# Refining a nanobody against a Bacillales phage protein

The surface this nanobody covers, on a phage protein from Bacillales, combines helices bearing aromatic and aliphatic side chains with neighboring loops rich in charged and polar residues. All structures and effects on binding described here are computational predictions, not measurements.

Target sequence: MTMTNFKQKDFTSKGGKAYKFQFPGMRAASQISDRTKNKHGIPQEEKLGDEMMKHVIVQPKLSWDSFGDNKKEFNEVITAAYHFLEGVDEDEDEGEENGNDQ

Starting nanobody: QVQLVETGGGLVQAGGSLRLSCAASGNLSLILALGWFRQAPGKQRELVAAIDVFGETEYADSVKGRFTISRDNTKGSVYLQMNSLKPEDTAVYYCAAGRTLESRSSFRYWGRGTQVTVSS

A model of the two together, with the target as the first chain:
Amino acid sequence: MTMTNFKQKDFTSKGGKAYKFQFPGMRAASQISDRTKNKHGIPQEEKLGDEMMKHVIVQPKLSWDSFGDNKKEFNEVITAAYHFLEGVDEDEDEGEENGNDQ
Amino acid sequence: QVQLVETGGGLVQAGGSLRLSCAASGNLSLILALGWFRQAPGKQRELVAAIDVFGETEYADSVKGRFTISRDNTKGSVYLQMNSLKPEDTAVYYCAAGRTLESRSSFRYWGRGTQVTVSS
């Protein structure tokens, strides 16, 4: 069967630790995206962490114990992996518009 | 598309309390932070409080100890309990949604705002 090479991304946290993300394929990405949300479409912390560590962050191999009590590192890395999965480029220095008339 | 609807604003005497609510709807898949900003006439918009899906919070120094932000983890709702209100808290309060608590510029979706007026 056909092998597919999917996108990878190297990410370095503010604490200086390196991670590698792997896009798992379109169908897998959609399934992961669905599993991270409750029935109202709201991302859930525990599901988000679990799915990113299992299926998106490929180096290093992570578990819930890997971060100790460093919640800031956990939050940063999981957020970065999720944005990568969803195809979101980092937006910085954006002007803000008032109201929701946009 | 994200839609944010604020409720709970009004007129209250100094020392009083109000509870603001914000309902978020639409495509919330990339929204990991919700918060409240306020703007008084002639002043710049400022952060009041924000909370993310991980439970982390941020407060402006001027409201610490008086305001408490919370969220409903199952709905796209965020609340601001405002106690010990002062005339200086008078402003339009805006609900906002962002991709991360770490960046104020990531808050790209805004409600229409709700007026809070604190009389002396």
């Amino acid at each position: 069967m056909t092998m597919t090479n999917f996108k990878q991304k190297d990410f370095t946290s503010k604490g200086g630790k390196a991670y590698k993300f792997q896009f798992p394929g379109m169908r897998a990405a959609s399934q992961i995206s669905d599993r991270t949300k409750n029935k109202h479409g709201i991302p859930q912390e525990e599901k988000l962490g679990d799915e990113m560590m299992k299926h998106v962050i490929v180096q290093p191999k992570l578990s819930w114990d890997s971060f100790g009590d460093n919640k800031k590192e956990f939050n940063e890395v999981i957020t970065a992996a999720y944005h990568f999965l969803e195809g979101v480029d980092e937006d910085e220095d954006e002007g803000e518009e008032n109201g929701n008339d946009q | 598309q994200v839609q944010l609807v604020e409720t709970g604003g009004g007129l209250v005497q100094a020392g009083g309390s109000l509870r603001l609510s914000c309902a978020a709807s639409g495509n919330l898949s990339l929204i990991l932070a919700l918060g409240w900003f306020r703007q008084a006439p002639g002043k710049q918009r400022e952060l009041v409080a924000a909370i993310d899906v991980f439970g982390e919070t941020e407060y402006a120094d001027s409201v610490k100890g008086r305001f408490t932000i919370s969220r409903d983890n199952t709905k796209g709702s965020v609340y601001l309990q405002m106690n010990s209100l002062k005339p200086e808290d008078t402003a339009v309060y805006y609900c906002a949604a962002g991709r991360t608590l770490e960046s104020r510029s990531s808050f790209r979706y805004w409600g229409r705002g709700t007026q809070v007026t604190v009389s002396s």

Residues are numbered sequentially along each chain, not by an antibody scheme. In the starting model, binder CDR1 residues L28, S29, L30 and L32 lie against the target, with L32 touching target P43, T79 and Y82. In CDR2, F54 rests on target E45, L48, F74, N75 and I78. In CDR3, R99 meets target V88 and E102 pairs with target K14. Every change below is to the binder.

## 1. S105G

Carrying S105G, the binder is predicted to bind about as strongly as the starting design. S105, in CDR3, has no steady target contact, and glycine only grazes target D93, E94 and G95. The serine side chain seems to contribute little. The starting design is kept.

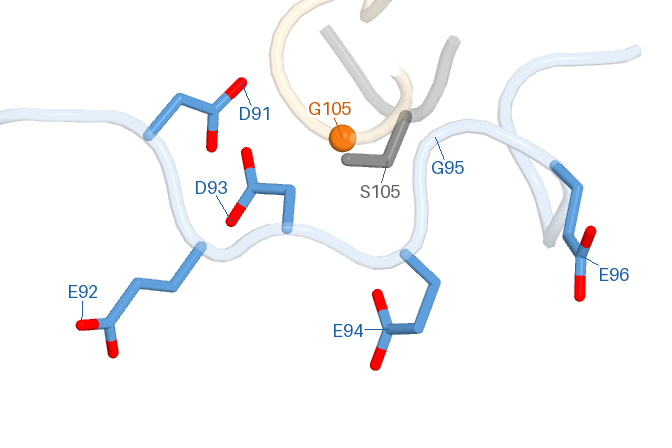
S105G near target D93, E94 and G95, with the old side chain gray, the new one orange and target residues blue, as in all close-ups. Throughout, dashed lines are the polar contacts of just the one model drawn; the text counts only contacts that most of the models share.

## 2. L28I + S105D

L28I + S105D is predicted to impair binding. L28 packs against target I42 and S105 makes no lasting contact, but the variant cannot be placed reliably on the target. Isoleucine's branching may fit poorly, or aspartate may be repelled by the acidic target stretch nearby. Neither change is kept.

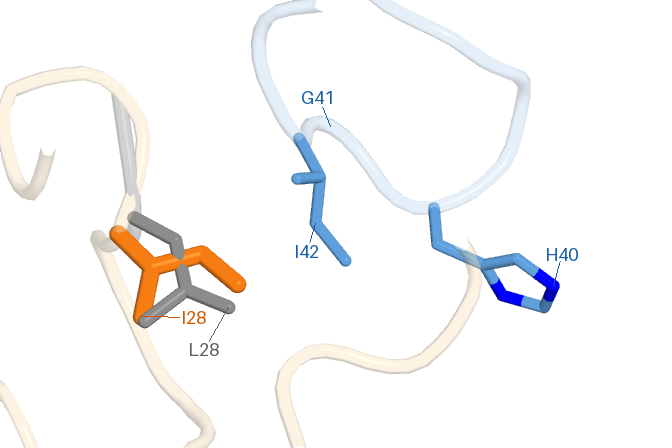
L28I beside target H40, G41 and I42.

## 3. S29I + F54Y

The binder carrying S29I + F54Y is expected to underperform the starting design. S29 lies against target K37 and hydrogen-bonds through its backbone to target Y82, while F54 occupies a largely hydrophobic patch. The variant has no dependable binding geometry. Added bulk at 29 or a hydroxyl at 54 could be responsible, and both are dropped.

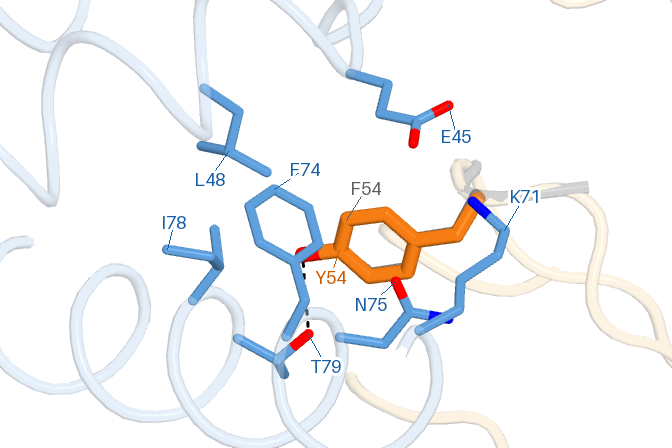
F54Y with target E45, L48, F74, N75 and I78.

## 4. E102D

For E102D, computed binding is essentially unaltered. Aspartate preserves the salt bridge that glutamate makes with target K14, presumably because the flexible lysine can reach either acid. With nothing gained, E102 stays.

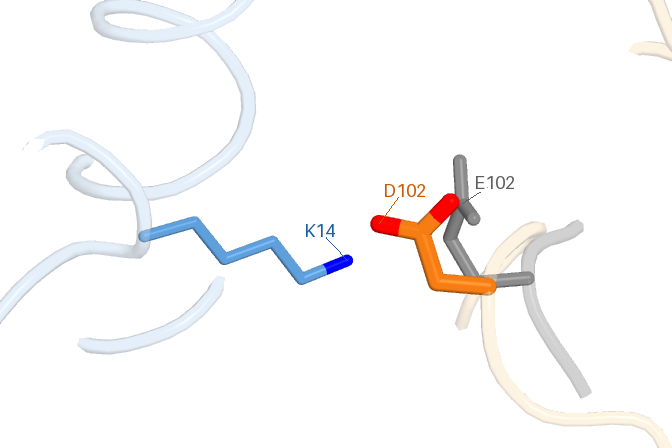
E102D opposite target K14.

## 5. L32F

The predicted effect of L32F on binding is strongly unfavorable. Leucine nestles among target P43, T79 and Y82, whereas the phenylalanine variant finds no convincing placement. This hydrophobic site may be too tight for a rigid ring. L32 is retained.

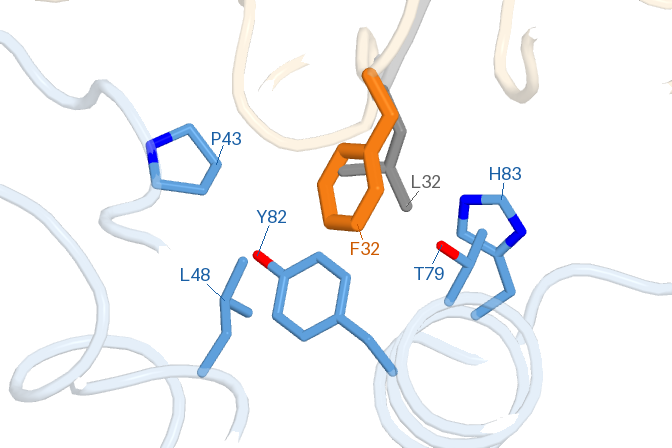
L32F among target P43, L48, T79, Y82 and H83.

## 6. L30G + S105G

L30G + S105G is expected to make a tighter binder. L30 packs against target E86 and V88; with glycine there, the binder shifts and the backbone at 30 hydrogen-bonds to target Y82 and H83. Binder S29 trades its backbone bond to Y82 for a hydrogen bond to target K37, and framework N73 loses its bond to target Q44.

Position 105 still makes no steady contact, and S105G alone was neutral, which points to G30. Removing the side chain plausibly lets the loop approach the target helix. This becomes the best design so far.

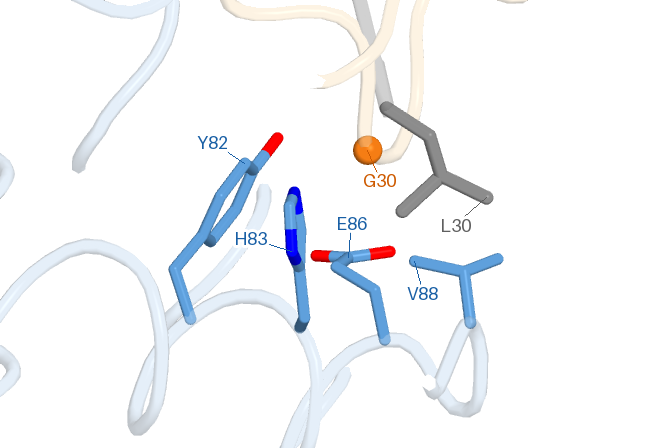
L30G beside target Y82, H83, E86 and V88.

## 7. G30L + E56Y + T100G

Carrying G30L + E56Y + T100G, the binder forms a much weaker predicted interaction than the best design so far. Leucine returns to target E86 and V88, sacrificing the backbone bonds at 30. Position 56, in CDR2, only skims the target near N75 with either residue, and G100 loses threonine's faint contact with target T79 and H83.

The binder shifts, gaining a hydrogen bond from its D52 to target N75. Undoing G30 is a plausible cause of the decline, though it is not isolated. All three changes are discarded.

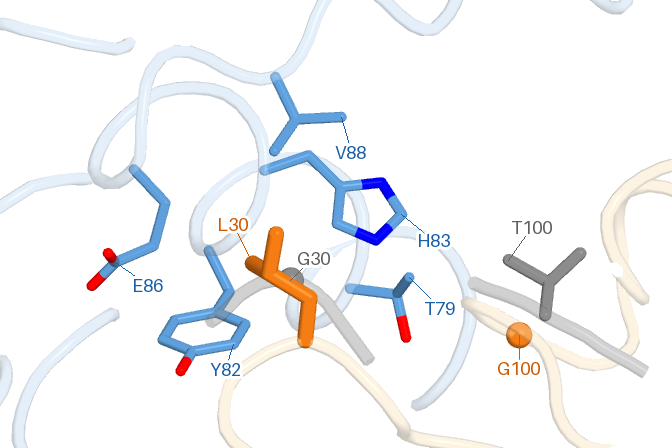
G30L and T100G with target T79, Y82, H83, E86 and V88.

## 8. L34K

L34K is predicted to improve binding. Neither residue at this CDR1 position steadily touches the target. Elsewhere, binder N73 regains its backbone bond to target Q44, and L28 leaves target I42. The contacts offer no clear explanation, although lysine might adjust the loop or complement the target's net negative charge. K34 joins the best design so far.

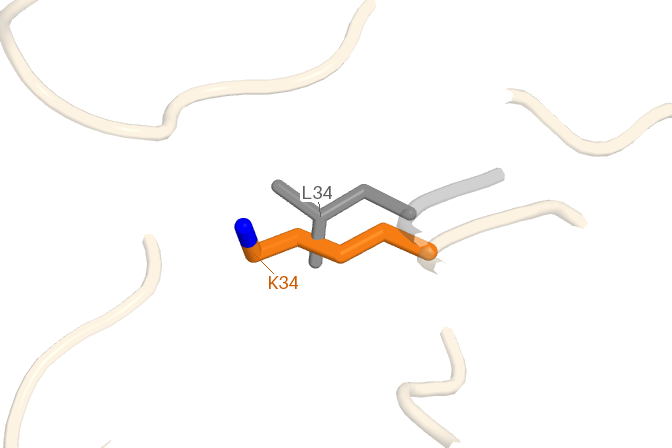
L34K, with no target residue close enough to be drawn.

## 9. T100Y

With T100Y, the binder is expected to underperform the best design so far. Threonine merely brushes target H83, while tyrosine packs against target T79 and H83 and hydrogen-bonds to the latter. These added contacts do not explain the result, so a fuller interface is no guarantee of a better prediction. T100 stays.

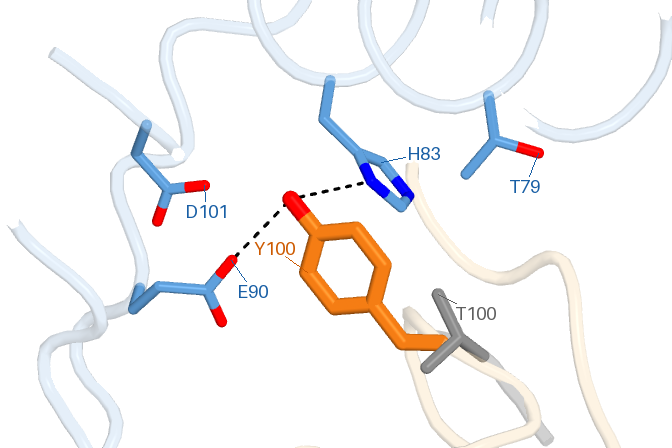
T100Y near target T79 and H83.

## 10. G30D

For G30D, computed binding is far weaker. Aspartate rests against target V88, the backbone bonds from 30 to target Y82 and H83 disappear, and binder S29 switches its hydrogen bond from target K37 back to Y82. Leucine gives a similar arrangement, suggesting that the side chain itself obstructs close approach. A negative charge near target E86 may add to the cost. G30 is retained.

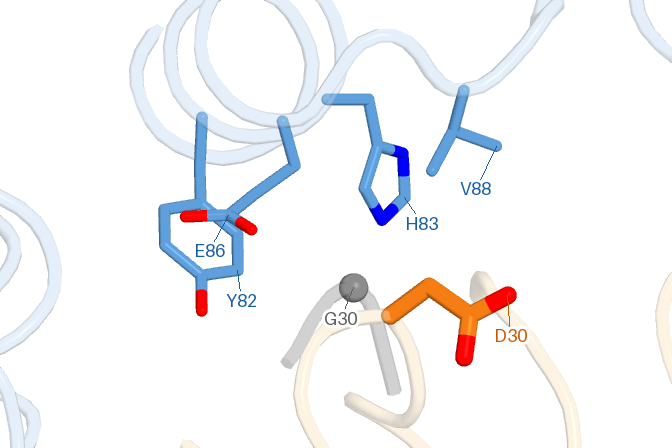
G30D beside target Y82, H83, E86 and V88.

## 11. R99N

The predicted effect of R99N is unfavorable for binding. In the best design so far, arginine packs against target V88 and E92 and forms a salt bridge with target D93. Asparagine only grazes target H83, V88 and D89, apparently lacking the reach and charge for this acidic loop. R99 stays.

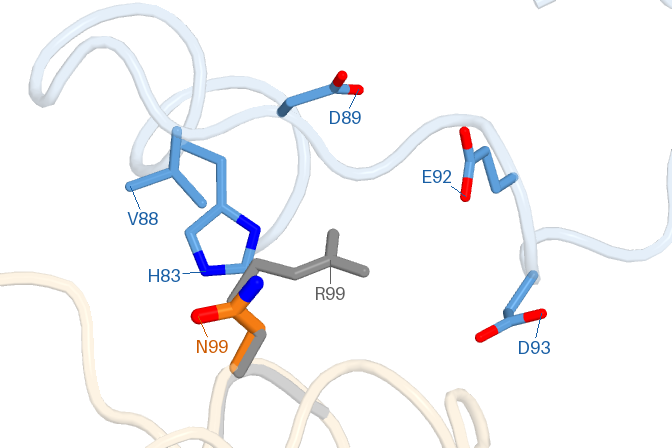
R99N with target H83, V88, D89, E92 and D93.

## 12. L32A + F54W + R99N

L32A + F54W + R99N is expected to make a much looser binder, and no reliable complex emerges. Alanine shortens a side chain packed against target L48, T79 and Y82, tryptophan enlarges the ring beside target F74 and I78, and asparagine removes the charge paired with target D93. R99N was already unfavorable alone; the shares of the other changes are unknown. None is kept.

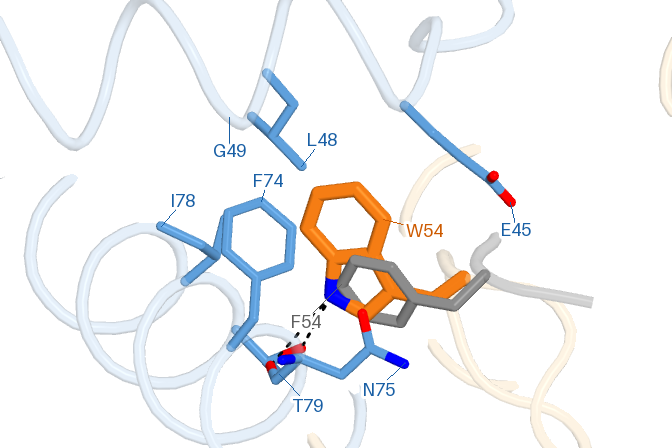
F54W with target E45, L48, F74, N75 and I78.

## 13. G30L + E56S + G105S

Carrying G30L + E56S + G105S, the binder is predicted to interact far more weakly than the best design so far. S56 gains a hydrogen bond to target N75, and position 105 remains out of contact. L30 again exchanges the backbone bonds for packing on target E86 and V88, while binder V53 leaves target P43. The recurring loss at 30 is the likeliest cause, though not proven by this combination. The variant is set aside.

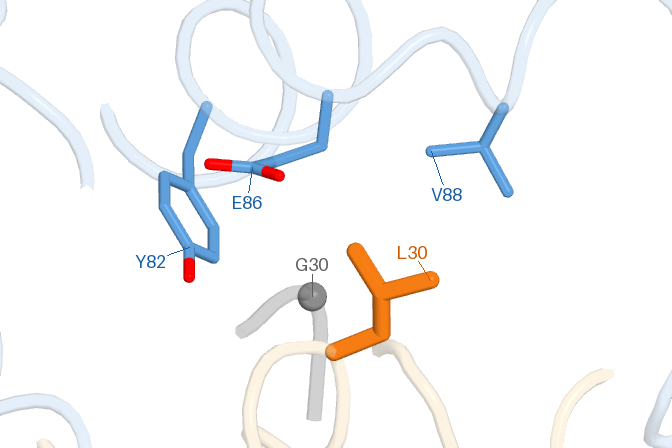
G30L beside target Y82, E86 and V88.

## 14. V53P

V53P is predicted to impair binding severely. Valine, in CDR2, packs against target P43 and E45; with proline, the binder's position becomes uncertain. Proline restricts the backbone and removes its amide hydrogen, which may distort the loop that presents F54. V53 is retained.

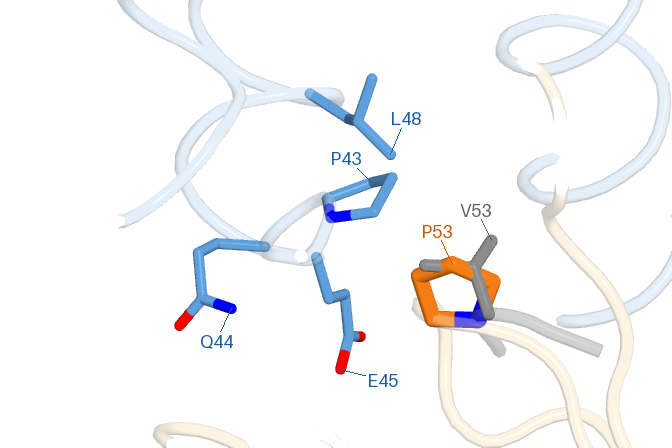
V53P near target P43, Q44, E45 and L48.

## 15. F54L + R108Y

The binder carrying F54L + R108Y is expected to fall far short of the best design so far. It has no trustworthy placement. Leucine removes the flat ring lying on target E45, F74, N75 and I78, while tyrosine replaces a CDR3 arginine that lightly touches target E92. Losing the ring seems the larger disturbance, but the lost charge could also matter. Both changes are dropped.

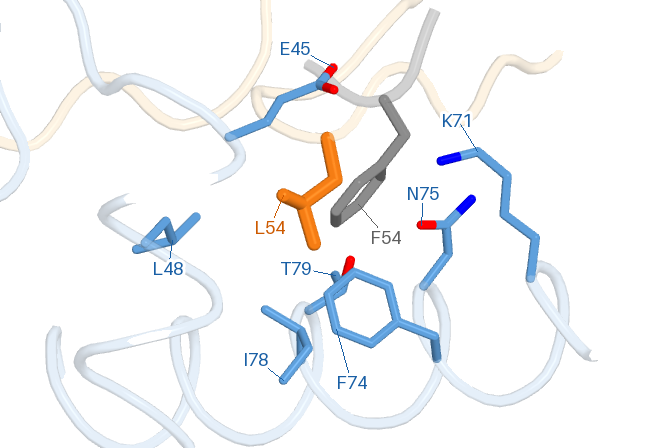
F54L with target E45, L48, F74, N75 and I78.

## 16. I31F + T100Y + L101I

For I31F + T100Y + L101I, computed binding is tighter. I31, in CDR1, only brushes target P43, whereas F31 packs against target V88. Y100 packs on and hydrogen-bonds to target H83, which threonine scarcely reached, and position 101 stays out of contact. Binder V53 loses its packing, and F54 leaves target F74.

Since T100Y alone was unfavorable, context evidently matters. F31 may supply hydrophobic contact with V88 while leaving G30 close to the helix, but no single change can be credited. All three are kept.

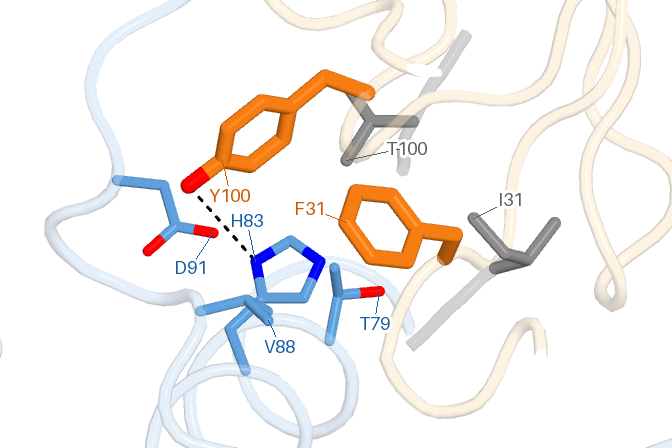
T100Y and I31F with target T79, H83, V88 and D91.

## What this target wants from a binder

The best design overall carries L30G + I31F + L34K + T100Y + L101I + S105G. It is predicted to bind far better than the start, with a confidently modelled interface.

Final nanobody: QVQLVETGGGLVQAGGSLRLSCAASGNLSGFLAKGWFRQAPGKQRELVAAIDVFGETEYADSVKGRFTISRDNTKGSVYLQMNSLKPEDTAVYYCAAGRYIESRGSFRYWGRGTQVTVSS

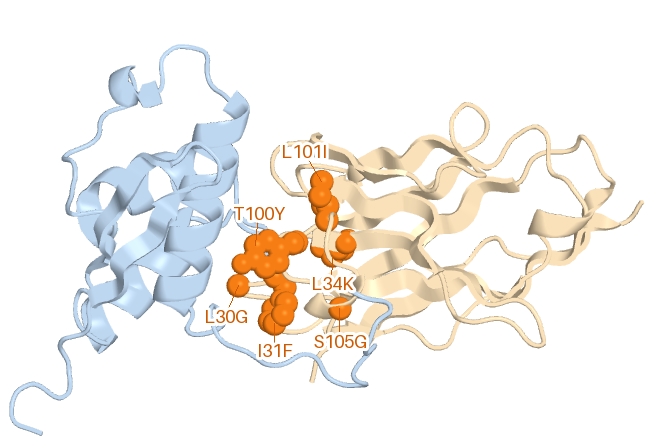
The final complex, with the target pale blue, the binder pale orange and side chains that differ from the start as orange spheres.

The predictions favor a CDR1 that hugs the target: glycine at binder position 30 for backbone bonding to target Y82, serine at 29 for target K37, and leucine at 32 among target P43, L48, T79 and Y82. In CDR2 they favor keeping phenylalanine at 54 against target E45, N75 and I78, although its replacements were only tried in combinations.

In CDR3, they favor a long, positive side chain at 99 for target D93 and accept either acid at 102 for target K14; binder R108 also pairs with target D91. Aromatic residues at 31 and 100, facing target V88 and H83, are supported only together with I101. Lysine at 34 is favored without direct contact.

The predictions argue against leucine or aspartate at 30, phenylalanine at 32, proline at 53 and a short, neutral residue at 99.